Client: The target is an antibiotic biosynthesis monooxygenase, possibly one domain of it: MTTPLTLIATLVAKAGFEVELEQTLQGLQGPSRSEADCIQYDFHRDAEQARTFHMIEQWRDEAALTAHEATPHFQTALPFIERAAEKLTITKMYRIS

The starting nanobody is: EVQLVESGGGLVQPGGSLRLSCTASGMIASINIMGWYRQAPGNQRELAATITSGGATAYADSVKGRFTISRDKNTVYLQMNSLKPEDTAVYYCHLFNLESNGDASGYWGQGTQVTVSS

The predicted pose of the binder on its target:
Amino acid sequence: MTTPLTLIATLVAKAGFEVELEQTLQGLQGPSRSEADCIQYDFHRDAEQARTFHMIEQWRDEAALTAHEATPHFQTALPFIERAAEKLTITKMYRIS
Amino acid sequence: EVQLVESGGGLVQPGGSLRLSCTASGMIASINIMGWYRQAPGNQRELAATITSGGATAYADSVKGRFTISRDKNTVYLQMNSLKPEDTAVYYCHLFNLESNGDASGYWGQGTQVTVSS
């Protein structure tokens, strides 16, 4: 049994684009959770930084993440994310314990 | 590092057509957005069209039905038909690189002039 892939996407909205970014990311949650190999897809606002959001994700394996990135809901969201975010950082990890 | 090289600009009469191309080279992520932005003198740079690595497209309302964006891997094309004087601008190729681990990055070409004038 392989360890699931954990991914954190951290996004900082451009000033004035906070609602647009939030709505775009919120809209990804339902469709992403419905993917067969999605273990976790949870949207968060940063506890201290007002324009910062986090998506915390778990996927069965790398192939599951690749399939997610090919979905219409992911692909359609990308231009809106590019428009609304001034920064986007992806951190991929495997749980040790 | 990514480099973008645009071509295909020029002078054309109203109603004419031009095809822009842009080739990206260097460290290009599998998930990316390529597109064309334009800037007329004294104006802000604005989106004309984008296409994702998965083929999803988006167009500015001002160009819908007249411009078509397409891509072949890391080369993006903009077919511009029924050109109008208001389409006159410098057209910039843009790449938004979504690395699988790390920071997303944006890159711009040097621009190619499109002039629509009788």
């Amino acid at each position: 049994m392989t360890t699931p892939l954990t991914l954190i996407a951290t996004l900082v909205a451009k000033a004035g684009f906070e609602v647009e970014l939030e709505q775009t990311l919120q809209g990804l949650q339902g469709p992403s959770r419905s993917e067969a190999d999605c273990i976790q897809y949870d949207f968060h606002r940063d506890a201290e930084q007002a324009r910062t959001f986090h998506m915390i994700e778990q996927w069965r394996d790398e192939a599951a993440l690749t399939a997610h990135e090919a979905t219409p809901h992911f692909q359609t969201a990308l231009p809106f994310i590019e428009r609304a975010a001034e920064k986007l950082t992806i951190t991929k990890m495997y749980r040790i314990s | 590092e990514v480099q973008l090289v645009e071509s295909g600009g020029g002078l054309v009469q109203p109603g004419g057509s031009l095809r822009l191309s842009c080739t990206a080279s260097g460290m290009i992520a599998s998930i990316n957005i390529m597109g064309w932005y334009r800037q007329a003198p004294g104006n802000q740079r604005e989106l004309a069209a984008t296409i994702t690595s998965g083929g999803a497209t988006a167009y500015a309302d001002s160009v819908k039905g007249r411009f078509t964006i397409s891509r072949d891997k890391n080369t993006v094309y903009l077919q511009m038909n029924s050109l109008k004087p208001e389409d006159t601008a410098v057209y910039y190729c843009h790449l938004f690189n979504l690395e699988s681990n790390g920071d997303a990055s944006g890159y711009w070409g040097q621009g190619t002039q499109v002039t629509v004038s009788s």

How does it sit?

Consultant: Its CDR1 and CDR2 loops meet the target's helical stretch from E69 to E82, while CDR3 reaches E82 and runs along the L88–K92 strand. Numbering is sequential along each chain, not an antibody scheme. All structures and binding effects here are computed, not measured, and may be mistaken.

Client: The binder's S53 grazes the target's Q75. What does S53G do?

Consultant: It is expected to hurt. Glycine still grazes Q75, so contacts explain little; its flexibility may loosen CDR2.

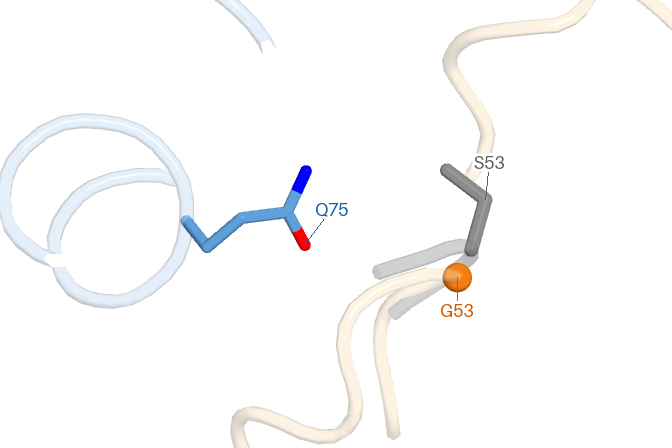
S53G beside Q75, with the old side chain gray, the new one orange and target residues blue. Only one of the repeated predictions is pictured each time, with dashes for its possible hydrogen bonds; a bond that most other predictions lack is treated as absent in the text.

Client: Take S53N, N101G and G102A. The binder's N101 hydrogen-bonds to the target's K92 backbone, and G102 pairs backbones with I90.

Consultant: Predicted binding is weaker. N53 only skims the helix, the K92 bond goes, and G101 takes over the I90 pairing. Alanine may fit poorly against the strand, though no change is isolated.

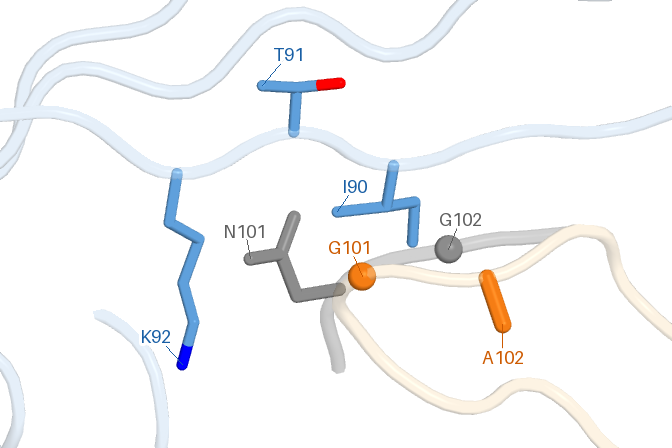
G102A and N101G beside target I90, T91 and K92.

Client: What about G102A with G54K? The binder's G54 backbone bonds to the target's Q75.

Consultant: The modelled interaction gets much weaker. K54 lies against the target's T66, and both glycines' backbone bonds vanish, plausibly loosening two loops at once.

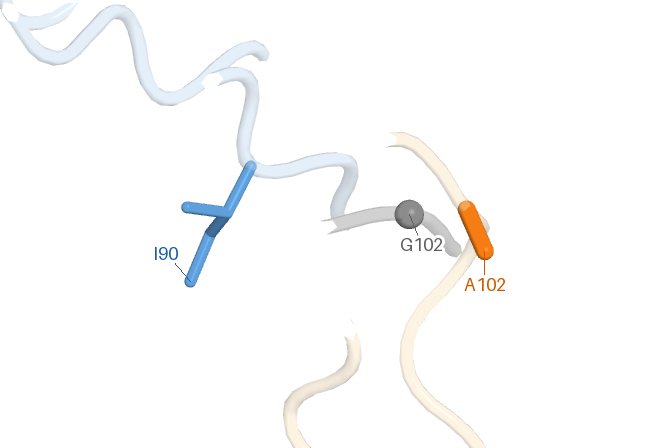
G102A beside target I90.

Client: And S53N, A58L and E99R? The binder's A58 has no steady contact, and E99 brushes the target's I90.

Consultant: These are predicted to boost binding, and the mutant becomes the running best. N53 hydrogen-bonds to Q75, L58 rests on the target's P79 and F80, and R99 still just brushes I90. The added bond and hydrophobic packing probably help, but I cannot divide the credit.

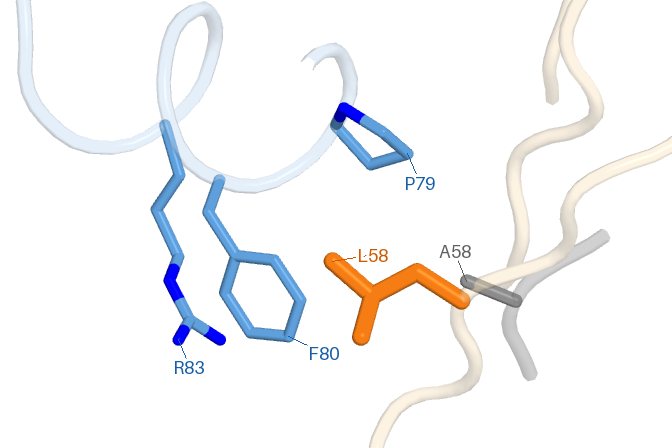
A58L beside target P79, F80 and R83.

Client: From there, N101W and A104W? The binder's N101 holds K92, while A104 touches the target's L88 and pairs backbones with it.

Consultant: Predicted binding is far weaker. W101 moves to the target's K87 and L88, and W104 to E82 and E86. Two bulky rings seem to push CDR3 out of register.

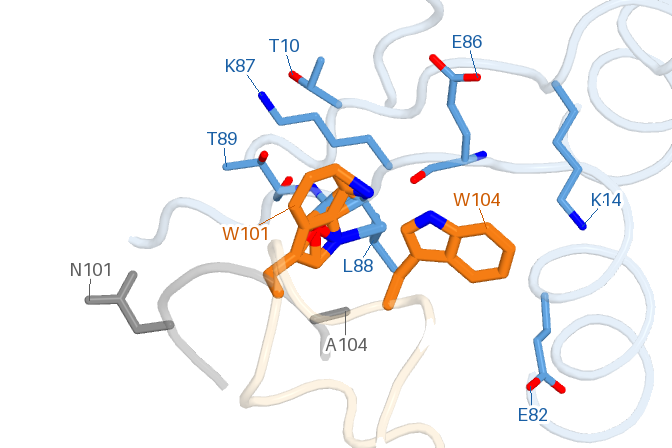
N101W and A104W near target E82, E86, K87 and L88, with the old binder laid onto the new pose.

Client: The binder's I33 sits against the target's L78 and E82. How does I33V fare?

Consultant: It is expected to help, and joins the running best. Valine keeps both contacts, while the binder's Y37 reaches E82 and its L47 and L58 reach the target's R83. Losing one carbon may let the surfaces settle closer.

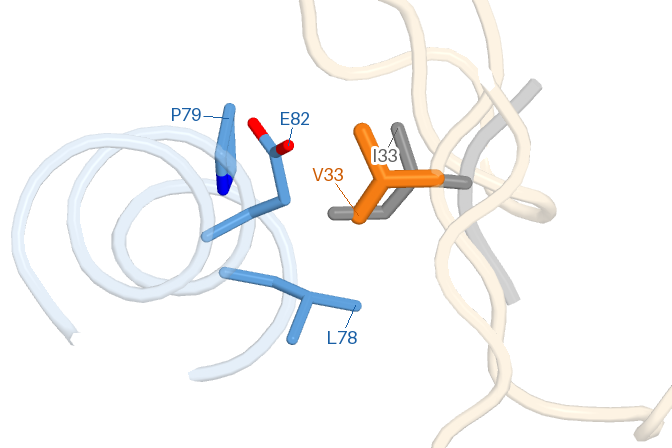
I33V beside target L78, P79 and E82.

Client: Consider F96Y, N101Y and G102V. The binder's F96 leans on E82; the other two bond to K92 and I90.

Consultant: They are predicted to diminish binding sharply. Y96 stays on E82, but the I90 pairing passes to Y101 and the newly gained E82 and R83 contacts disappear. Branched valine may crowd the strand.

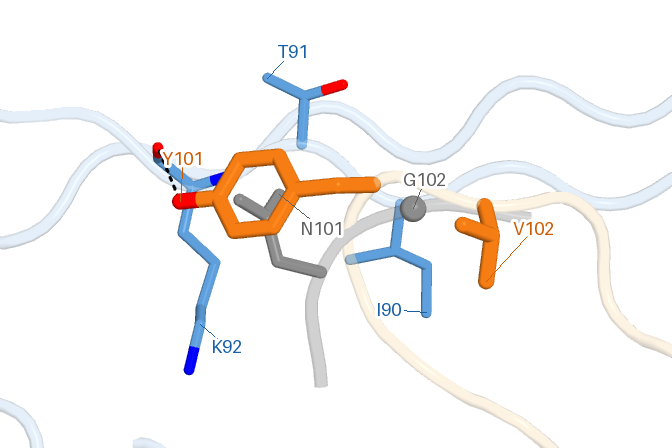
N101Y and G102V beside target I90, T91 and K92.

Client: What of N53S and G102Y, replacing binder residues bonded to Q75 and I90?

Consultant: The modelled interaction gets far weaker. Serine loses the Q75 bond, and N101 inherits the I90 pairing. Every replacement of G102 has displaced that bond, suggesting little room for a side chain.

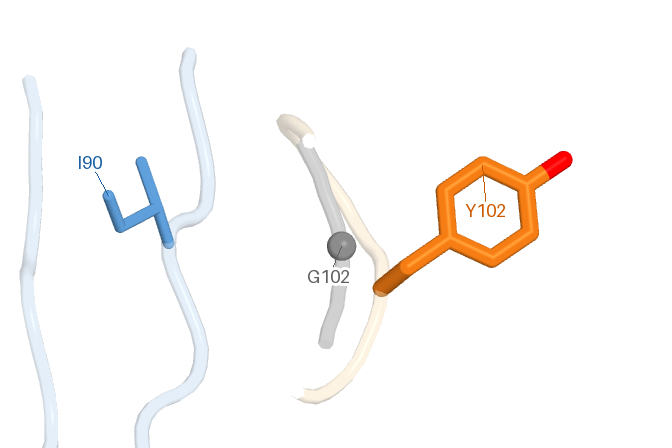
G102Y beside target I90.

Client: Now N53S, A56I and D103E. Besides N53's bond, the binder's A56 touches Q75 and D103 hydrogen-bonds to the target's T89.

Consultant: This is expected to hurt badly. I56 stays on Q75, but S53 loses its bond and E103 leaves T89 for K87. Glutamate keeps the charge yet may be too long.

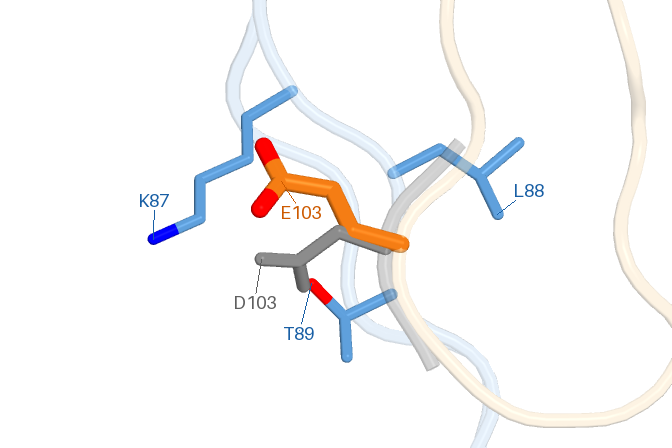
D103E beside target K87, L88 and T89.

Client: Suppose N53S and D103E come with N101G, at the residue holding K92?

Consultant: Predicted binding is again much weaker. All three side-chain bonds go, and a new one from the binder's S100 to K92 apparently cannot compensate. The two shared changes are suspects, though neither is isolated.

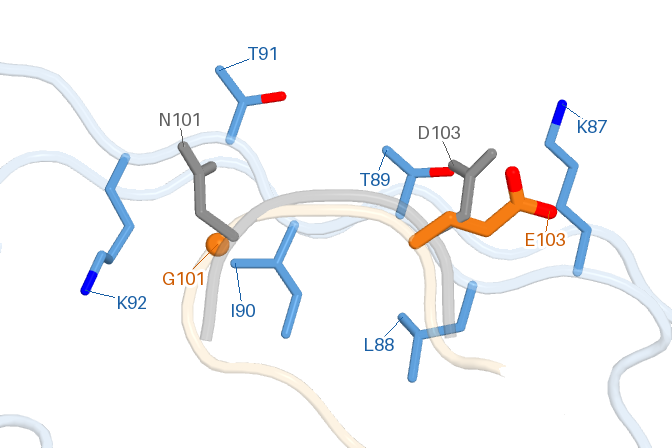
D103E and N101G along target K87 to K92.

Client: What does G54K do alone, given glycine's backbone bond to Q75?

Consultant: Predicted binding is about the same, so the running best stays. Lysine lies against Q75, perhaps offsetting the lost bonds from positions 53 and 54. That points toward G102A in the earlier pair, although the background differed.

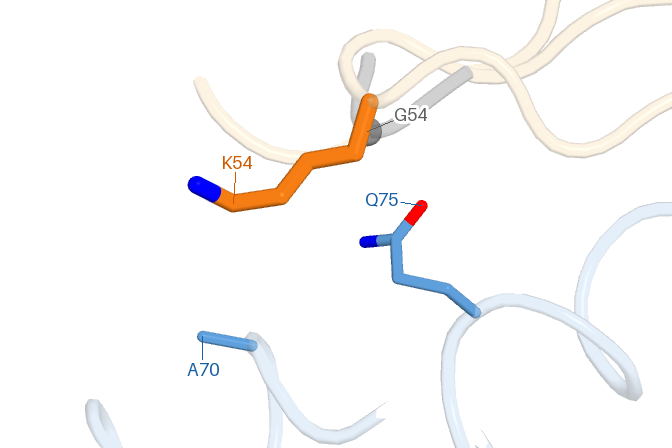
G54K beside target A70 and Q75.

Client: How about G54P, A56G and F96K? The originals contact Q75, Q75 and E82, respectively.

Consultant: They are expected to hurt greatly. No reliable pose emerges, so new contacts are unknown. Proline might distort CDR2, and lysine gives up an aromatic surface.

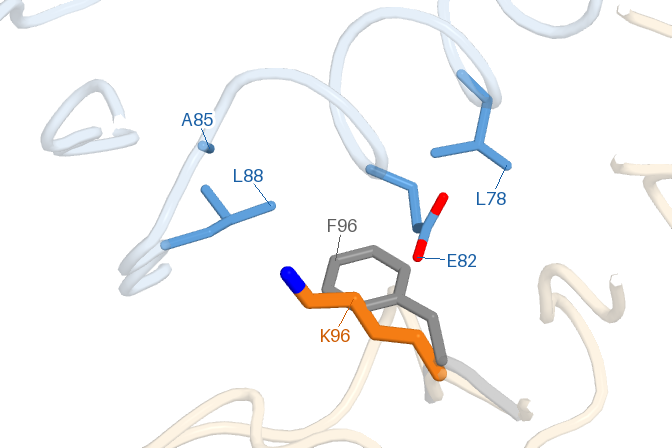
F96K near target L78, E82, A85 and L88, with the mutant laid onto the earlier design's pose.

Client: And A56D, where the binder's alanine rests on Q75?

Consultant: The modelled interaction gets much weaker. Aspartate bonds to the target's T76, but the binder loses N53's bond, V33's contact with E82 and L47's with R83. A charge is probably costly to bury here, even with a hydrogen bond.

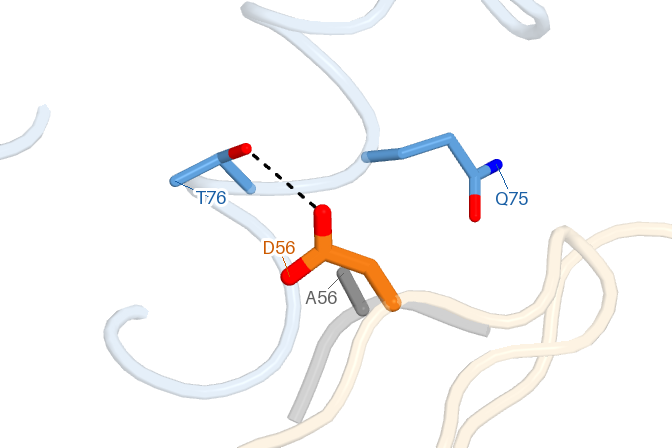
A56D beside target Q75 and T76.

Client: What happens with N53K, at the asparagine bonded to Q75?

Consultant: It is predicted to diminish binding. Lysine merely grazes Q75, and Y37 slips off E82. A compact polar side chain seems to fit better.

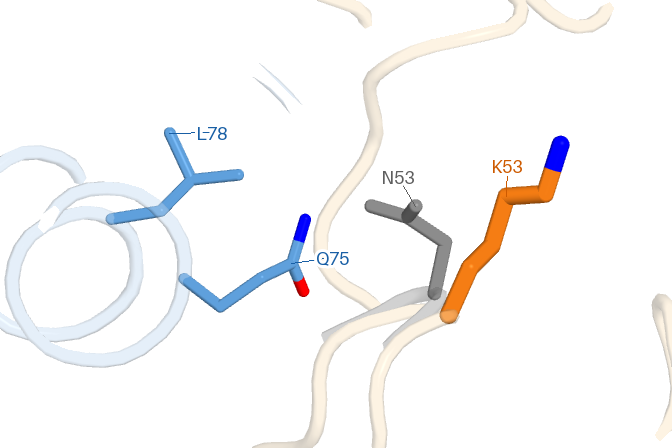
N53K beside target Q75 and L78.

Client: Take T52S and G55N. The binder's T52 bonds to Q75 and touches L78 and P79; G55 skims Q75.

Consultant: Predicted binding is stronger, making this the running best. Both positions keep their contacts, while the binder's V33 and A56 gain P79 and I31 regains L78. Dropping a methyl may permit closer seating, though N55 could contribute.

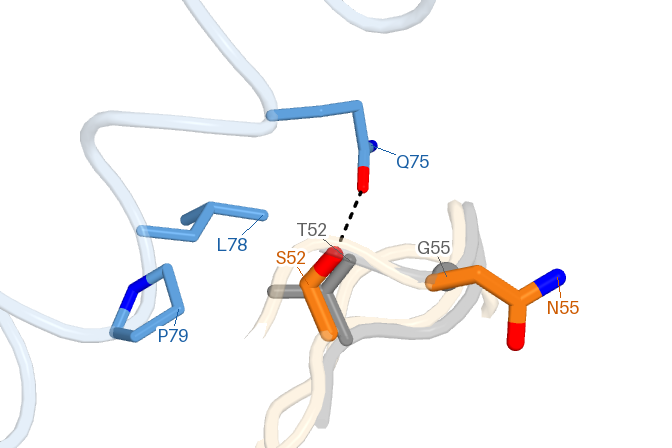
T52S and G55N beside target Q75, L78 and P79.

Client: N101 bonds to and lies against the target's K92. What about N101S?

Consultant: The modelled interaction is essentially unchanged, and the change is not kept. Serine bonds to the I90 backbone instead, apparently an even trade.

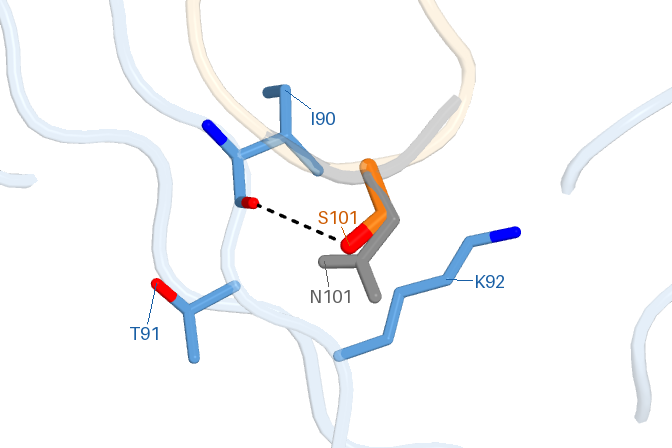
N101S beside target I90, T91 and K92.

Client: And N101Y, at that same K92 contact?

Consultant: It is expected to make little difference, so N101 stays. Tyrosine hardly meets I90 or K92, which suggests the K92 bond is dispensable and shifts suspicion to N101Y's earlier companions, F96Y and G102V.

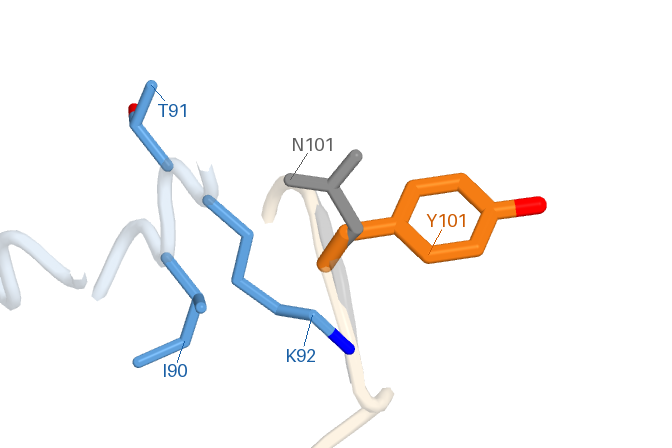
N101Y beside target I90, T91 and K92.

Client: Consider A56P, L98V and A104V. The binder's A56 touches Q75 and P79, L98 touches L88 and I90, and A104 pairs with L88.

Consultant: Predicted binding is far weaker. The pose shifts: P56 leaves Q75, V98 only grazes L88, and V104 lies on K87 and L88. Both backbone pairings disappear, a likely cause, though any of the changes could trigger it.

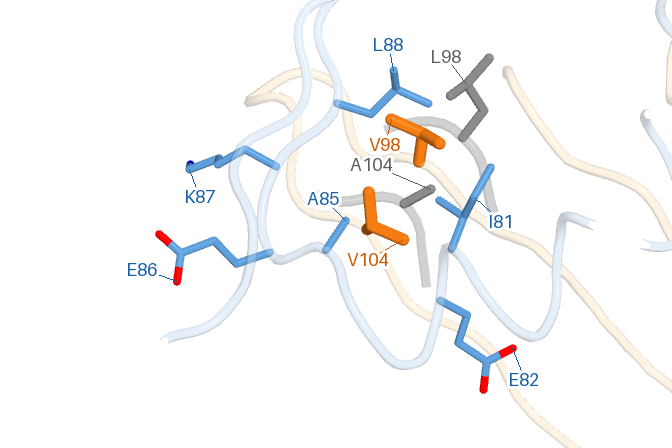
A104V and L98V near target E82, K87 and L88, with the old binder laid onto the new pose.

Client: What of N53Y, L58I and N101Y? The originals hold Q75, the P79–F80–R83 patch and K92, respectively.

Consultant: They are expected to hurt. Y53 bonds to Q75 and the target's E69 backbone, I58 keeps the patch, and Y101 lies on T91 and K92. However, S52 loses L78 and A56 loses Q75, so the ring at 53 may pry CDR2 away.

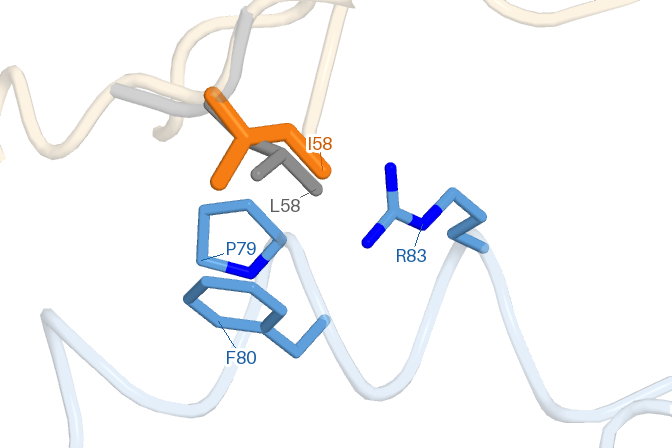
L58I beside target P79, F80 and R83.

Client: Which design is best overall?

Consultant: The one carrying I33V, T52S, S53N, G55N, A58L and E99R: EVQLVESGGGLVQPGGSLRLSCTASGMIASINVMGWYRQAPGNQRELAATISNGNATLYADSVKGRFTISRDKNTVYLQMNSLKPEDTAVYYCHLFNLRSNGDASGYWGQGTQVTVSS

Its predicted binding is far stronger than the start's, with a confidently modelled interface.

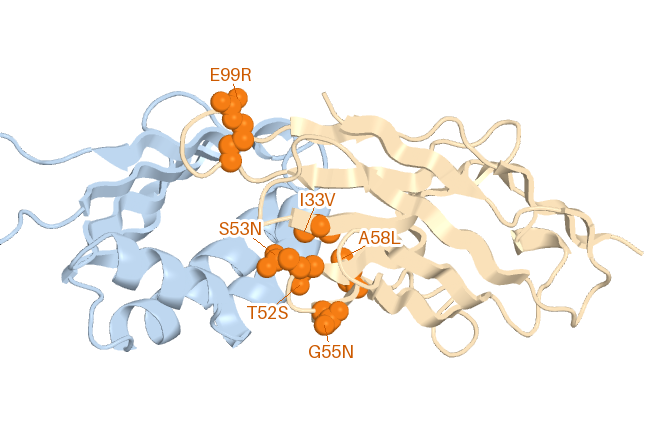
The final complex, with the target pale blue, the binder pale orange and side chains differing from the start as orange spheres.

Client: So what does this target want?

Consultant: Against its Q75–R83 helix, the predictions favor compact binder residues: valine at 33, alanine at 56, and serine and asparagine at 52 and 53 to hydrogen-bond with Q75. Leucine at 58 covers P79, F80 and R83, while Y37, H94 and F96 surround the target's E82.

Along its strand, they favor backbone pairing from the binder's G102 and A104, a short acid at 103 for T89, and leucine at 98 over L88 and I90, though these were only changed in combination. Position 101 tolerates serine or tyrosine, and 54 tolerates lysine. They disfavor aspartate at 56, glycine or lysine at 53, and probably any added bulk at 102 or 104. An extra hydrogen bond appears to be a poor trade if it unseats the surrounding interface.